Engineer: The target is an RluA family pseudouridine synthase from Acetobacteraceae.

Target sequence: MTTEQRPAPALGPSLFKPGQALPILVEDRQFAIINKPPGLAAHPGRTTSDSVEERLSPQKRGGPWLAHRLDSDTSGCLLIAKRKTALLAAQQAFARTTVHSSGSQVSKTYWAVTDGIPEGPEGVLNHAIKRVALGRHWWMAPCQPHDEGALEARTSWRLMGYDHSSHTALLQLELHTGRTHQARLACLTLGCPIKGDGVYGIQGVLGTWEKGQARAQPTLQGGMMLHARSLELTLPSLEKSLLAVAPLPPAMARHVQAMAPVPGTGT

Starting nanobody, numbered sequentially: QVQLVETGGGLVQPGGSLRLSCTASGFTVRSYFMTWYRQAPGKQRELVAVIRAGTDIANYTDSVRGRFTISRDNTKNMVYLQMNSLKPEDTAVYYCNVLGRTSWGQGTQVTVSS

A model of the two together, with the target as the first chain:
Amino acid sequence: MTTEQRPAPALGPSLFKPGQALPILVEDRQFAIINKPPGLAAHPGRTTSDSVEERLSPQKRGGPWLAHRLDSDTSGCLLIAKRKTALLAAQQAFARTTVHSSGSQVSKTYWAVTDGIPEGPEGVLNHAIKRVALGRHWWMAPCQPHDEGALEARTSWRLMGYDHSSHTALLQLELHTGRTHQARLACLTLGCPIKGDGVYGIQGVLGTWEKGQARAQPTLQGGMMLHARSLELTLPSLEKSLLAVAPLPPAMARHVQAMAPVPGTGT
Amino acid sequence: QVQLVETGGGLVQPGGSLRLSCTASGFTVRSYFMTWYRQAPGKQRELVAVIRAGTDIANYTDSVRGRFTISRDNTKNMVYLQMNSLKPEDTAVYYCNVLGRTSWGQGTQVTVSS
Repeated sequence: MTTEQRPAPALGPSLFKPGQALPILVEDRQFAIINKPPGLAAHPGRTTSDSVEERLSPQKRGGPWLAHRLDSDTSGCLLIAKRKTALLAAQQAFARTTVHSSGSQVSKTYWAVTDGIPEGPEGVLNHAIKRVALGRHWWMAPCQPHDEGALEARTSWRLMGYDHSSHTALLQLELHTGRTHQARLACLTLGCPIKGDGVYGIQGVLGTWEKGQARAQPTLQGGMMLHARSLELTLPSLEKSLLAVAPLPPAMARHVQAMAPVPGTGT
Repeated sequence: QVQLVETGGGLVQPGGSLRLSCTASGFTVRSYFMTWYRQAPGKQRELVAVIRAGTDIANYTDSVRGRFTISRDNTKNMVYLQMNSLKPEDTAVYYCNVLGRTSWGQGTQVTVSS
């Protein structure tokens, strides 16, 4: 009988280096899903080594590995593979844009607090987007479907709540493709950019430049209000789907708590 | 097919004003980042103003900030550049485009001279 206070020291490998643990929402022998905090990169950057990847405890046989990525300022569900075969299976599931074979699927839901309230209760945005450079910086922009570098982006959205006094809304987004900045551009295109988005937001740096160079702006206090709310992974190697729902970061939760819910959404 | 036609250029004295218009067809201006560029003789084309997809949020290069205003009329599918307090260094051919698009219209000539 183990006491409930502590497991034996020799049990199971730790997912994270000592003192660097992140919240684990669900875990089995193949995977873990964590709740990534806002402001922490998924992978190391040029000027900092702190990231989810760097916090992972390396194993002799390899791994663990990130199966996908989130922008540094995006919080929420992030899938970690603990075995190479799991990584490869997950990467294939993430790469699919349509259900082709039974048994493999990724379902991701995002929540966003926006500046502005969209027209209508729900919709589907289908547009082409591509990478655009201005000087040494880049971002994503809507484009024509036949433009070089164009990638289809398909996003379902639903209004979950709003606050007329602050002119903000909560949107639920379902990404049917996995394009860079897809959720952020979708919200912008709807006329309600994500609050705290340092590129596309109200005070974002897109289109701000001096002498041919875009200017970086610091992240607004409270960070970008984009959260990977849920992730469900279905694979033939899993007896049942792996599902996680990530609690909101405190700053985002405070905005949501102040909102009137849209009738019938169960928020 | 996507087509952008610039109009409204002309000769104006320093300190004067002009409004450029851009008539768009083949796409909805609301859904794209719409831009004005300019090209002075012997110079490279430079981005002057941008208005963001989905919103009326606009940004400008430093040399025109406070003097120029980009806007759009989604009902008429048009983009505008209001140019005030014009200076001789604003003399250029002005082009309307979608951000990131590499095909260009004929543009419209603006000449600021006494």

Analyst: However plausible, the structures and binding effects described here are predictions, not measurements.

Engineer: What happens with R52N/T55V, in the binder's CDR2?

Analyst: Arg52 hydrogen-bonds to the target backbone at Tyr200, Gly201 and Gly204, while Thr55 rests on target Gly191. The mutant gives a predicted gain and becomes the template. Asn52 only grazes the target, but Val55 meets its Leu188, Gly191 and Pro193. Added nonpolar contact may outweigh the lost hydrogen bonds, though neither mutation can be credited alone.

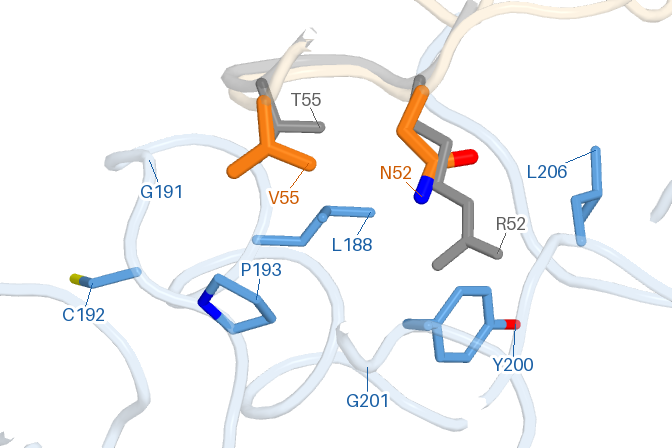
R52N/T55V near target Leu188, Pro193 and Tyr200, with old side chains gray, new ones orange and target residues blue. In every panel, a dashed line is a polar contact in that particular model; the text goes by what most predictions agree on, which may be fewer bonds.

Engineer: And R30G/F33I, in CDR1?

Analyst: Arg30 hydrogen-bonds to the backbone of target Thr189 and Leu190. Phe33 sits among target Ala141, Pro142, Leu185, Leu188, Tyr200 and Leu206. The predicted loss is large, and no reliable pose emerges. Losing the hydrogen bonds, the aromatic ring or both could be responsible.

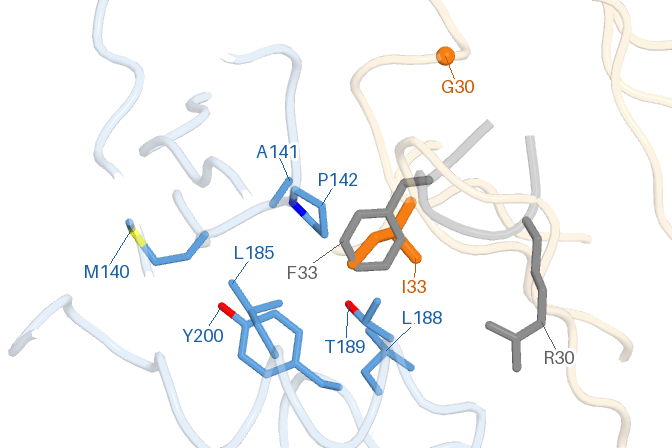
R30G/F33I beside target Pro142, Leu188 and Thr189.

Engineer: What about L99F, in CDR3?

Analyst: Leu99 lies against target Val132. Phenylalanine brings a large predicted loss and leaves the binder's placement uncertain. Both residues are hydrophobic, so the ring's bulk or shape is the likely problem.

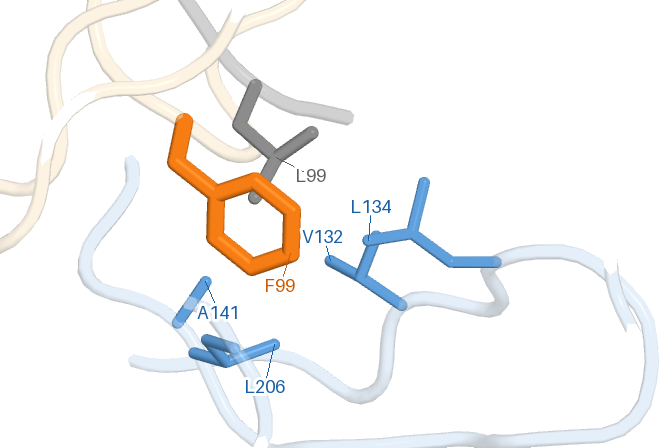
L99F with target Val132, Leu134 and Ala141.

Engineer: How does N59S/L99V fare?

Analyst: Asn59, in CDR2, touches target Val205 and hydrogen-bonds to the backbone of Gly207; Leu99 meets target Val132. The pair produces a large predicted loss. Ser59 keeps the hydrogen bond but leaves Val205, and Val99 still reaches Val132. Elsewhere, binder Phe33 loses target Tyr200, and binder Thr61 loses target Trp209. The shorter side chains may change how the binder seats.

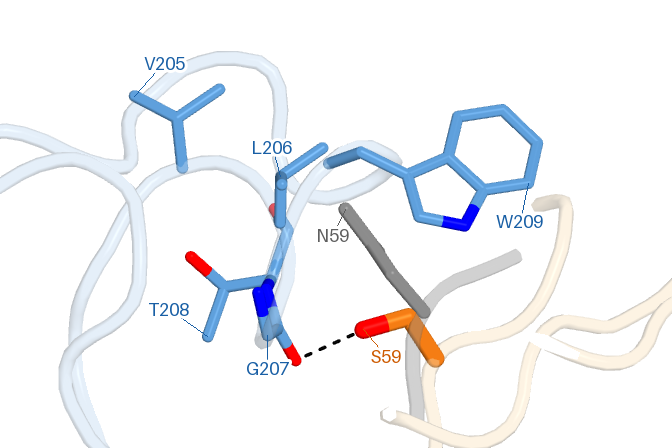
N59S alongside target Val205, Gly207 and Trp209.

Engineer: And L99A by itself?

Analyst: Trimming the leucine that rests on target Val132 gives a predicted loss. Ala99 only brushes target Val132 and Pro142, so a methyl group is probably too short to fill the space. It still costs less than phenylalanine does.

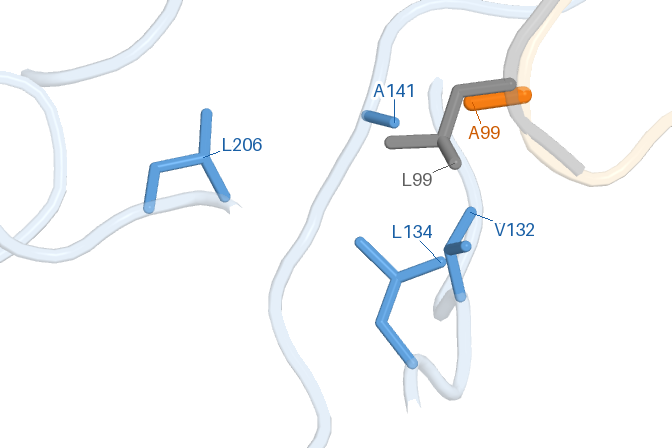
L99A near target Val132, Ala141 and Leu206.

Engineer: What does F33Y do?

Analyst: It adds a hydroxyl to the CDR1 ring lodged in the hydrophobic patch around target Leu188. A large predicted loss follows. Tyr33 retains target Ala141, Pro142 and Leu188 but loses Leu185, Tyr200 and Leu206, although binder Ala53 now settles against Leu188. Burying a hydroxyl takes extra room and strips away its water, which may keep the ring from seating fully.

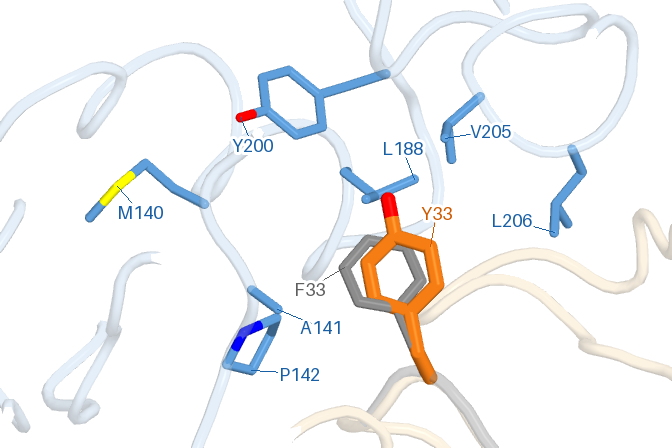
F33Y among target Pro142, Leu188, Tyr200 and Leu206.

Engineer: What about V55S, in CDR2?

Analyst: Val55 covers target Leu188, Gly191 and Pro193. With serine, the predicted loss is large and there is no dependable pose. A small polar side chain probably cannot replace valine on this nonpolar surface.

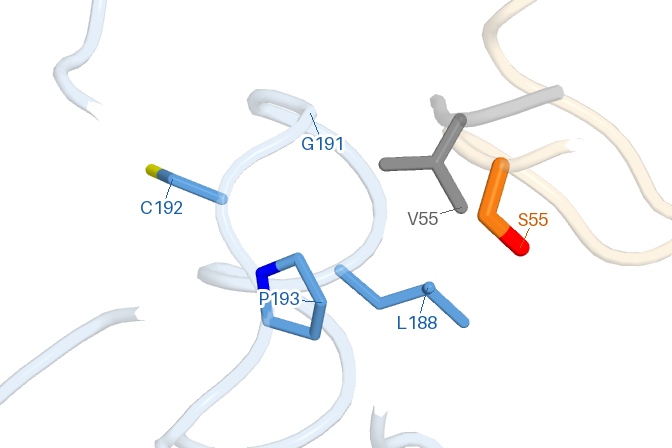
V55S beside target Leu188, Gly191 and Pro193.

Engineer: And the neighbouring pair, A53G/G54L?

Analyst: Ala53 lightly touches target Pro142, Leu188 and Thr189, while Gly54 skims Leu188, Thr189 and Gly191. This mutant shows a large predicted loss and cannot be placed with confidence. Leucine may crowd the loop, or moving the glycine may alter its turn.

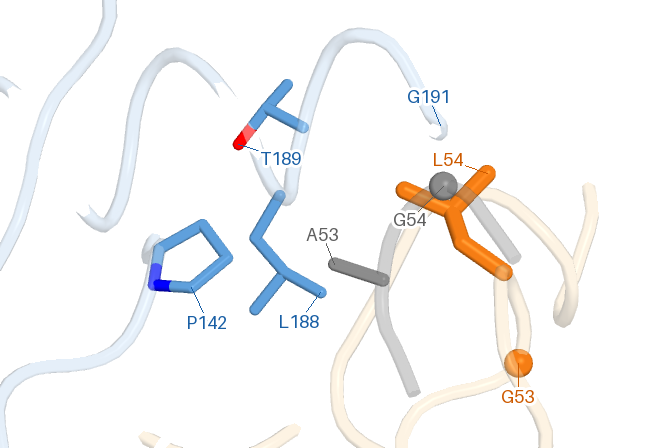
A53G/G54L near target Leu188, Thr189 and Gly191.

Engineer: How about Y32S, in CDR1?

Analyst: Tyr32 lies on target Pro142 and Cys143 and hydrogen-bonds to Gln144. The result is a large predicted loss. Ser32 makes no lasting contact, and binder Phe33 loses target Leu206. Serine keeps a hydroxyl but presumably lacks the reach and flat surface of the ring.

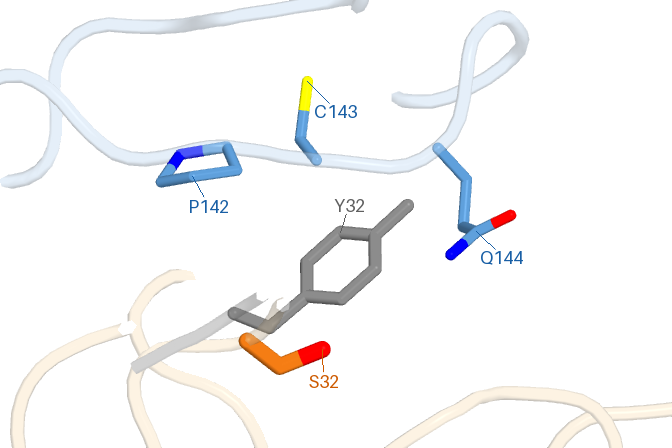
Y32S with target Pro142, Cys143 and Gln144.

Engineer: What comes of G54I/N59L, in CDR2?

Analyst: Gly54 skims the target around Thr189, and Asn59 contacts target Val205 and the backbone of Gly207. Together the mutations cause a large predicted loss, with the pose unresolved. Leucine's side chain cannot make asparagine's hydrogen bond, and isoleucine may strain the loop; either could matter.

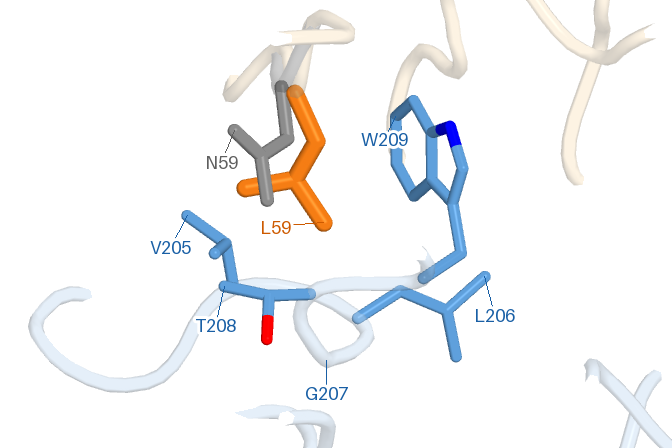
N59L, overlaid on the template's pose, near target Val205, Gly207 and Trp209.

Engineer: And N52L, in the same loop?

Analyst: Asn52 makes only glancing contact with target Leu188, Tyr200 and Leu206. Leucine brings a large predicted gain, and this mutant becomes the template. Leu52 nestles against those residues and target Val205. Binder Val50 also picks up target Leu206, and binder Ile57 picks up target Gly201. Leucine is close to asparagine in size, so its nonpolar character probably makes the difference in these hydrophobic surroundings.

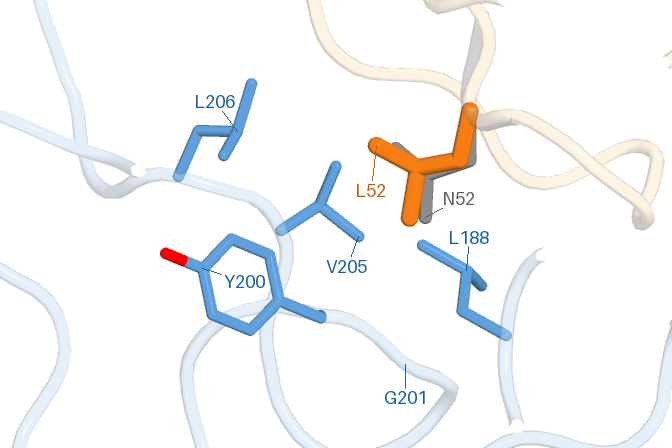
N52L among target Leu188, Tyr200, Val205 and Leu206.

Engineer: What does Y32L/L99Y do to that template?

Analyst: Tyr32 contacts the target from Pro142 to Gln144, and Leu99 leans on target Val132. Exchanging their side chains gives a large predicted loss and no trustworthy pose. That fits the earlier hints that position 32 favors its ring while position 99 tolerates one poorly, but the effects cannot be separated here.

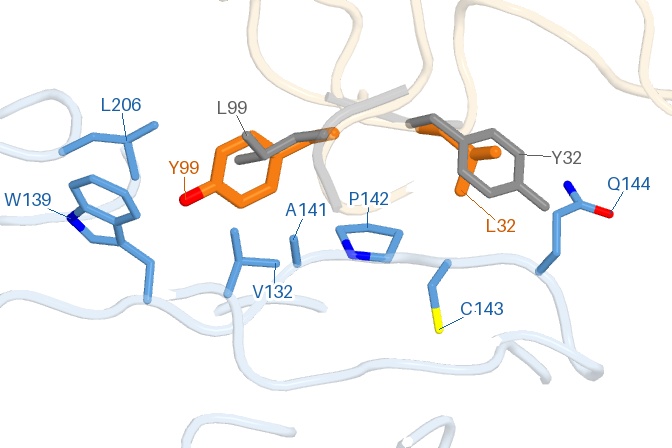
Y32L/L99Y, overlaid on the template's pose, with target Val132, Pro142 and Gln144.

Engineer: What about F33K?

Analyst: In this template, Phe33 contacts target Ala141, Pro142, Leu185, Leu188 and Tyr200. Lysine yields a predicted loss. The binder adopts a different pose, with Lys33 hydrogen-bonding to the target backbone at Gly198, Val199 and Gly201. The charged amine probably favors backbone carbonyls over the hydrophobic patch, without making up for the ring.

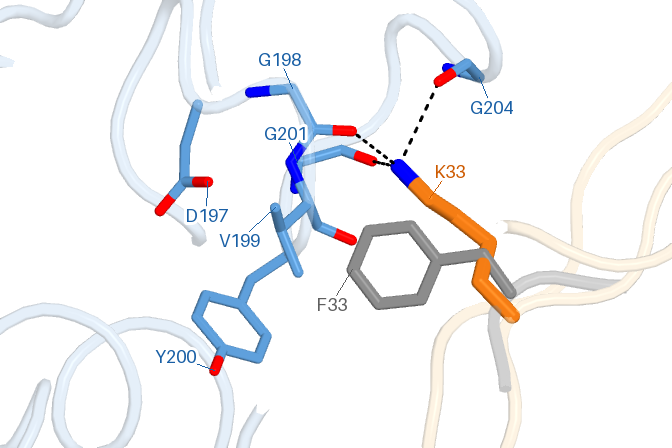
F33K near target Gly198, Val199 and Gly201, with the template laid onto the new pose.

Engineer: How does F33W/V55S turn out?

Analyst: Phe33 occupies that same patch, and Val55 rests on target Gly191 and Pro193. There is a large predicted loss, and the binding arrangement is uncertain. V55S alone is costly on the previous template, so this says little about whether tryptophan fits.

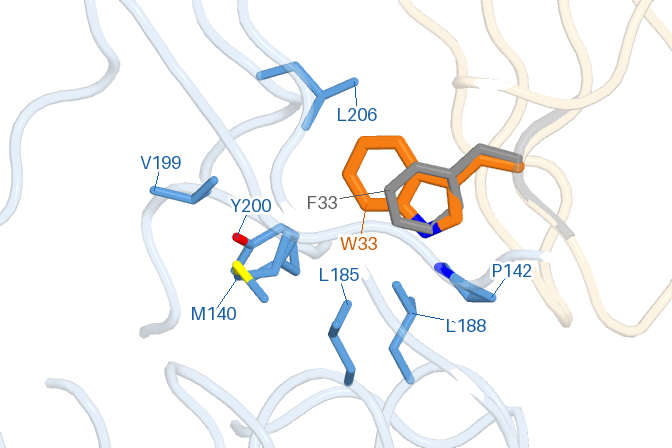
F33W, overlaid on the template's pose, among target Pro142, Leu185 and Tyr200.

Engineer: And F33Y/G54A?

Analyst: Phe33 reaches across to target Leu185 and Tyr200, while Gly54 just brushes target Leu188, Thr189 and Gly191. The predicted loss is large. Tyr33 hydrogen-bonds to the backbone of target Met140 and touches Leu206, but gives up Leu185 and Tyr200. Ala54 presses on target Thr189, whose hydrogen bond with binder Arg30 disappears. Binder Val55 and Ile57 also lose target Pro193 and Gly201, respectively. The new contacts seem to come at the expense of the surrounding fit.

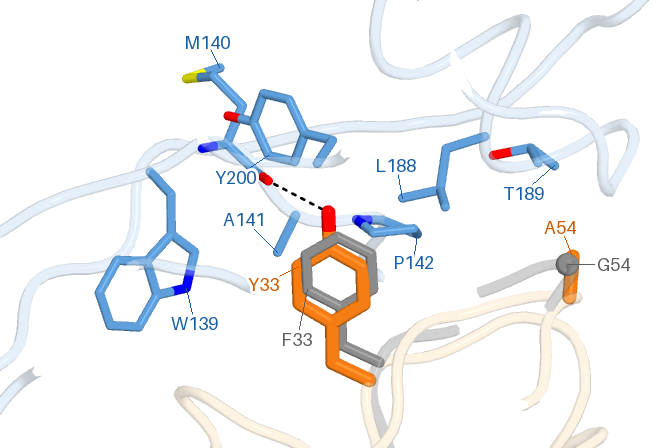
F33Y/G54A beside target Met140, Leu188 and Thr189.

Engineer: What happens with L52T?

Analyst: Leu52 sits against target Leu188, Tyr200, Val205 and Leu206. Threonine leads to a predicted loss. It keeps Leu188 and Val205 but loses the others, and binder Ile57 parts from target Gly201. Being shorter and more polar, it probably fills the site less well.

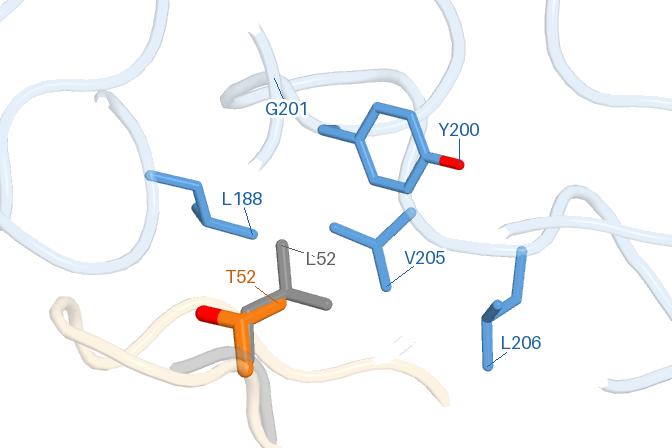
L52T with target Leu188, Tyr200, Val205 and Leu206.

Engineer: Which design is best overall?

Analyst: The template carrying R52L/T55V relative to the start. It shows a large predicted gain over that design, with a confidently modelled interface.

Final sequence: QVQLVETGGGLVQPGGSLRLSCTASGFTVRSYFMTWYRQAPGKQRELVAVILAGVDIANYTDSVRGRFTISRDNTKNMVYLQMNSLKPEDTAVYYCNVLGRTSWGQGTQVTVSS

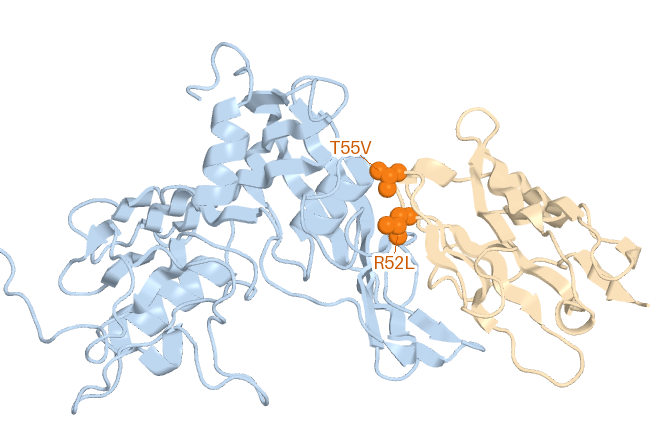
The final complex, with the target pale blue, the binder pale orange and the R52L/T55V side chains as orange spheres.

Engineer: So what does this target want from a binder?

Analyst: The predictions favor closely fitting hydrophobic side chains on the target surface around Leu188, Tyr200 and Leu206, supplied by binder Phe33 and Leu52. They also favor nonpolar Val55 against target Gly191 and Pro193, and medium-sized, aliphatic Leu99 against target Val132. Binder Tyr32 offers both a ring for target Pro142 and a hydrogen bond to Gln144.

In the model, binder Arg30 and Asn59 hydrogen-bond to the target backbone, and framework Leu47 and Thr61 lie against target Trp209, although no mutant isolates their contributions.

The predictions disfavor a hydroxyl or positive charge at binder position 33, small polar residues at 32, 52 and 55, and either a ring or alanine at 99. Keeping Gly54 looks prudent, though its replacements all come with other mutations. New hydrogen bonds are not expected to help when they displace the hydrophobic fit.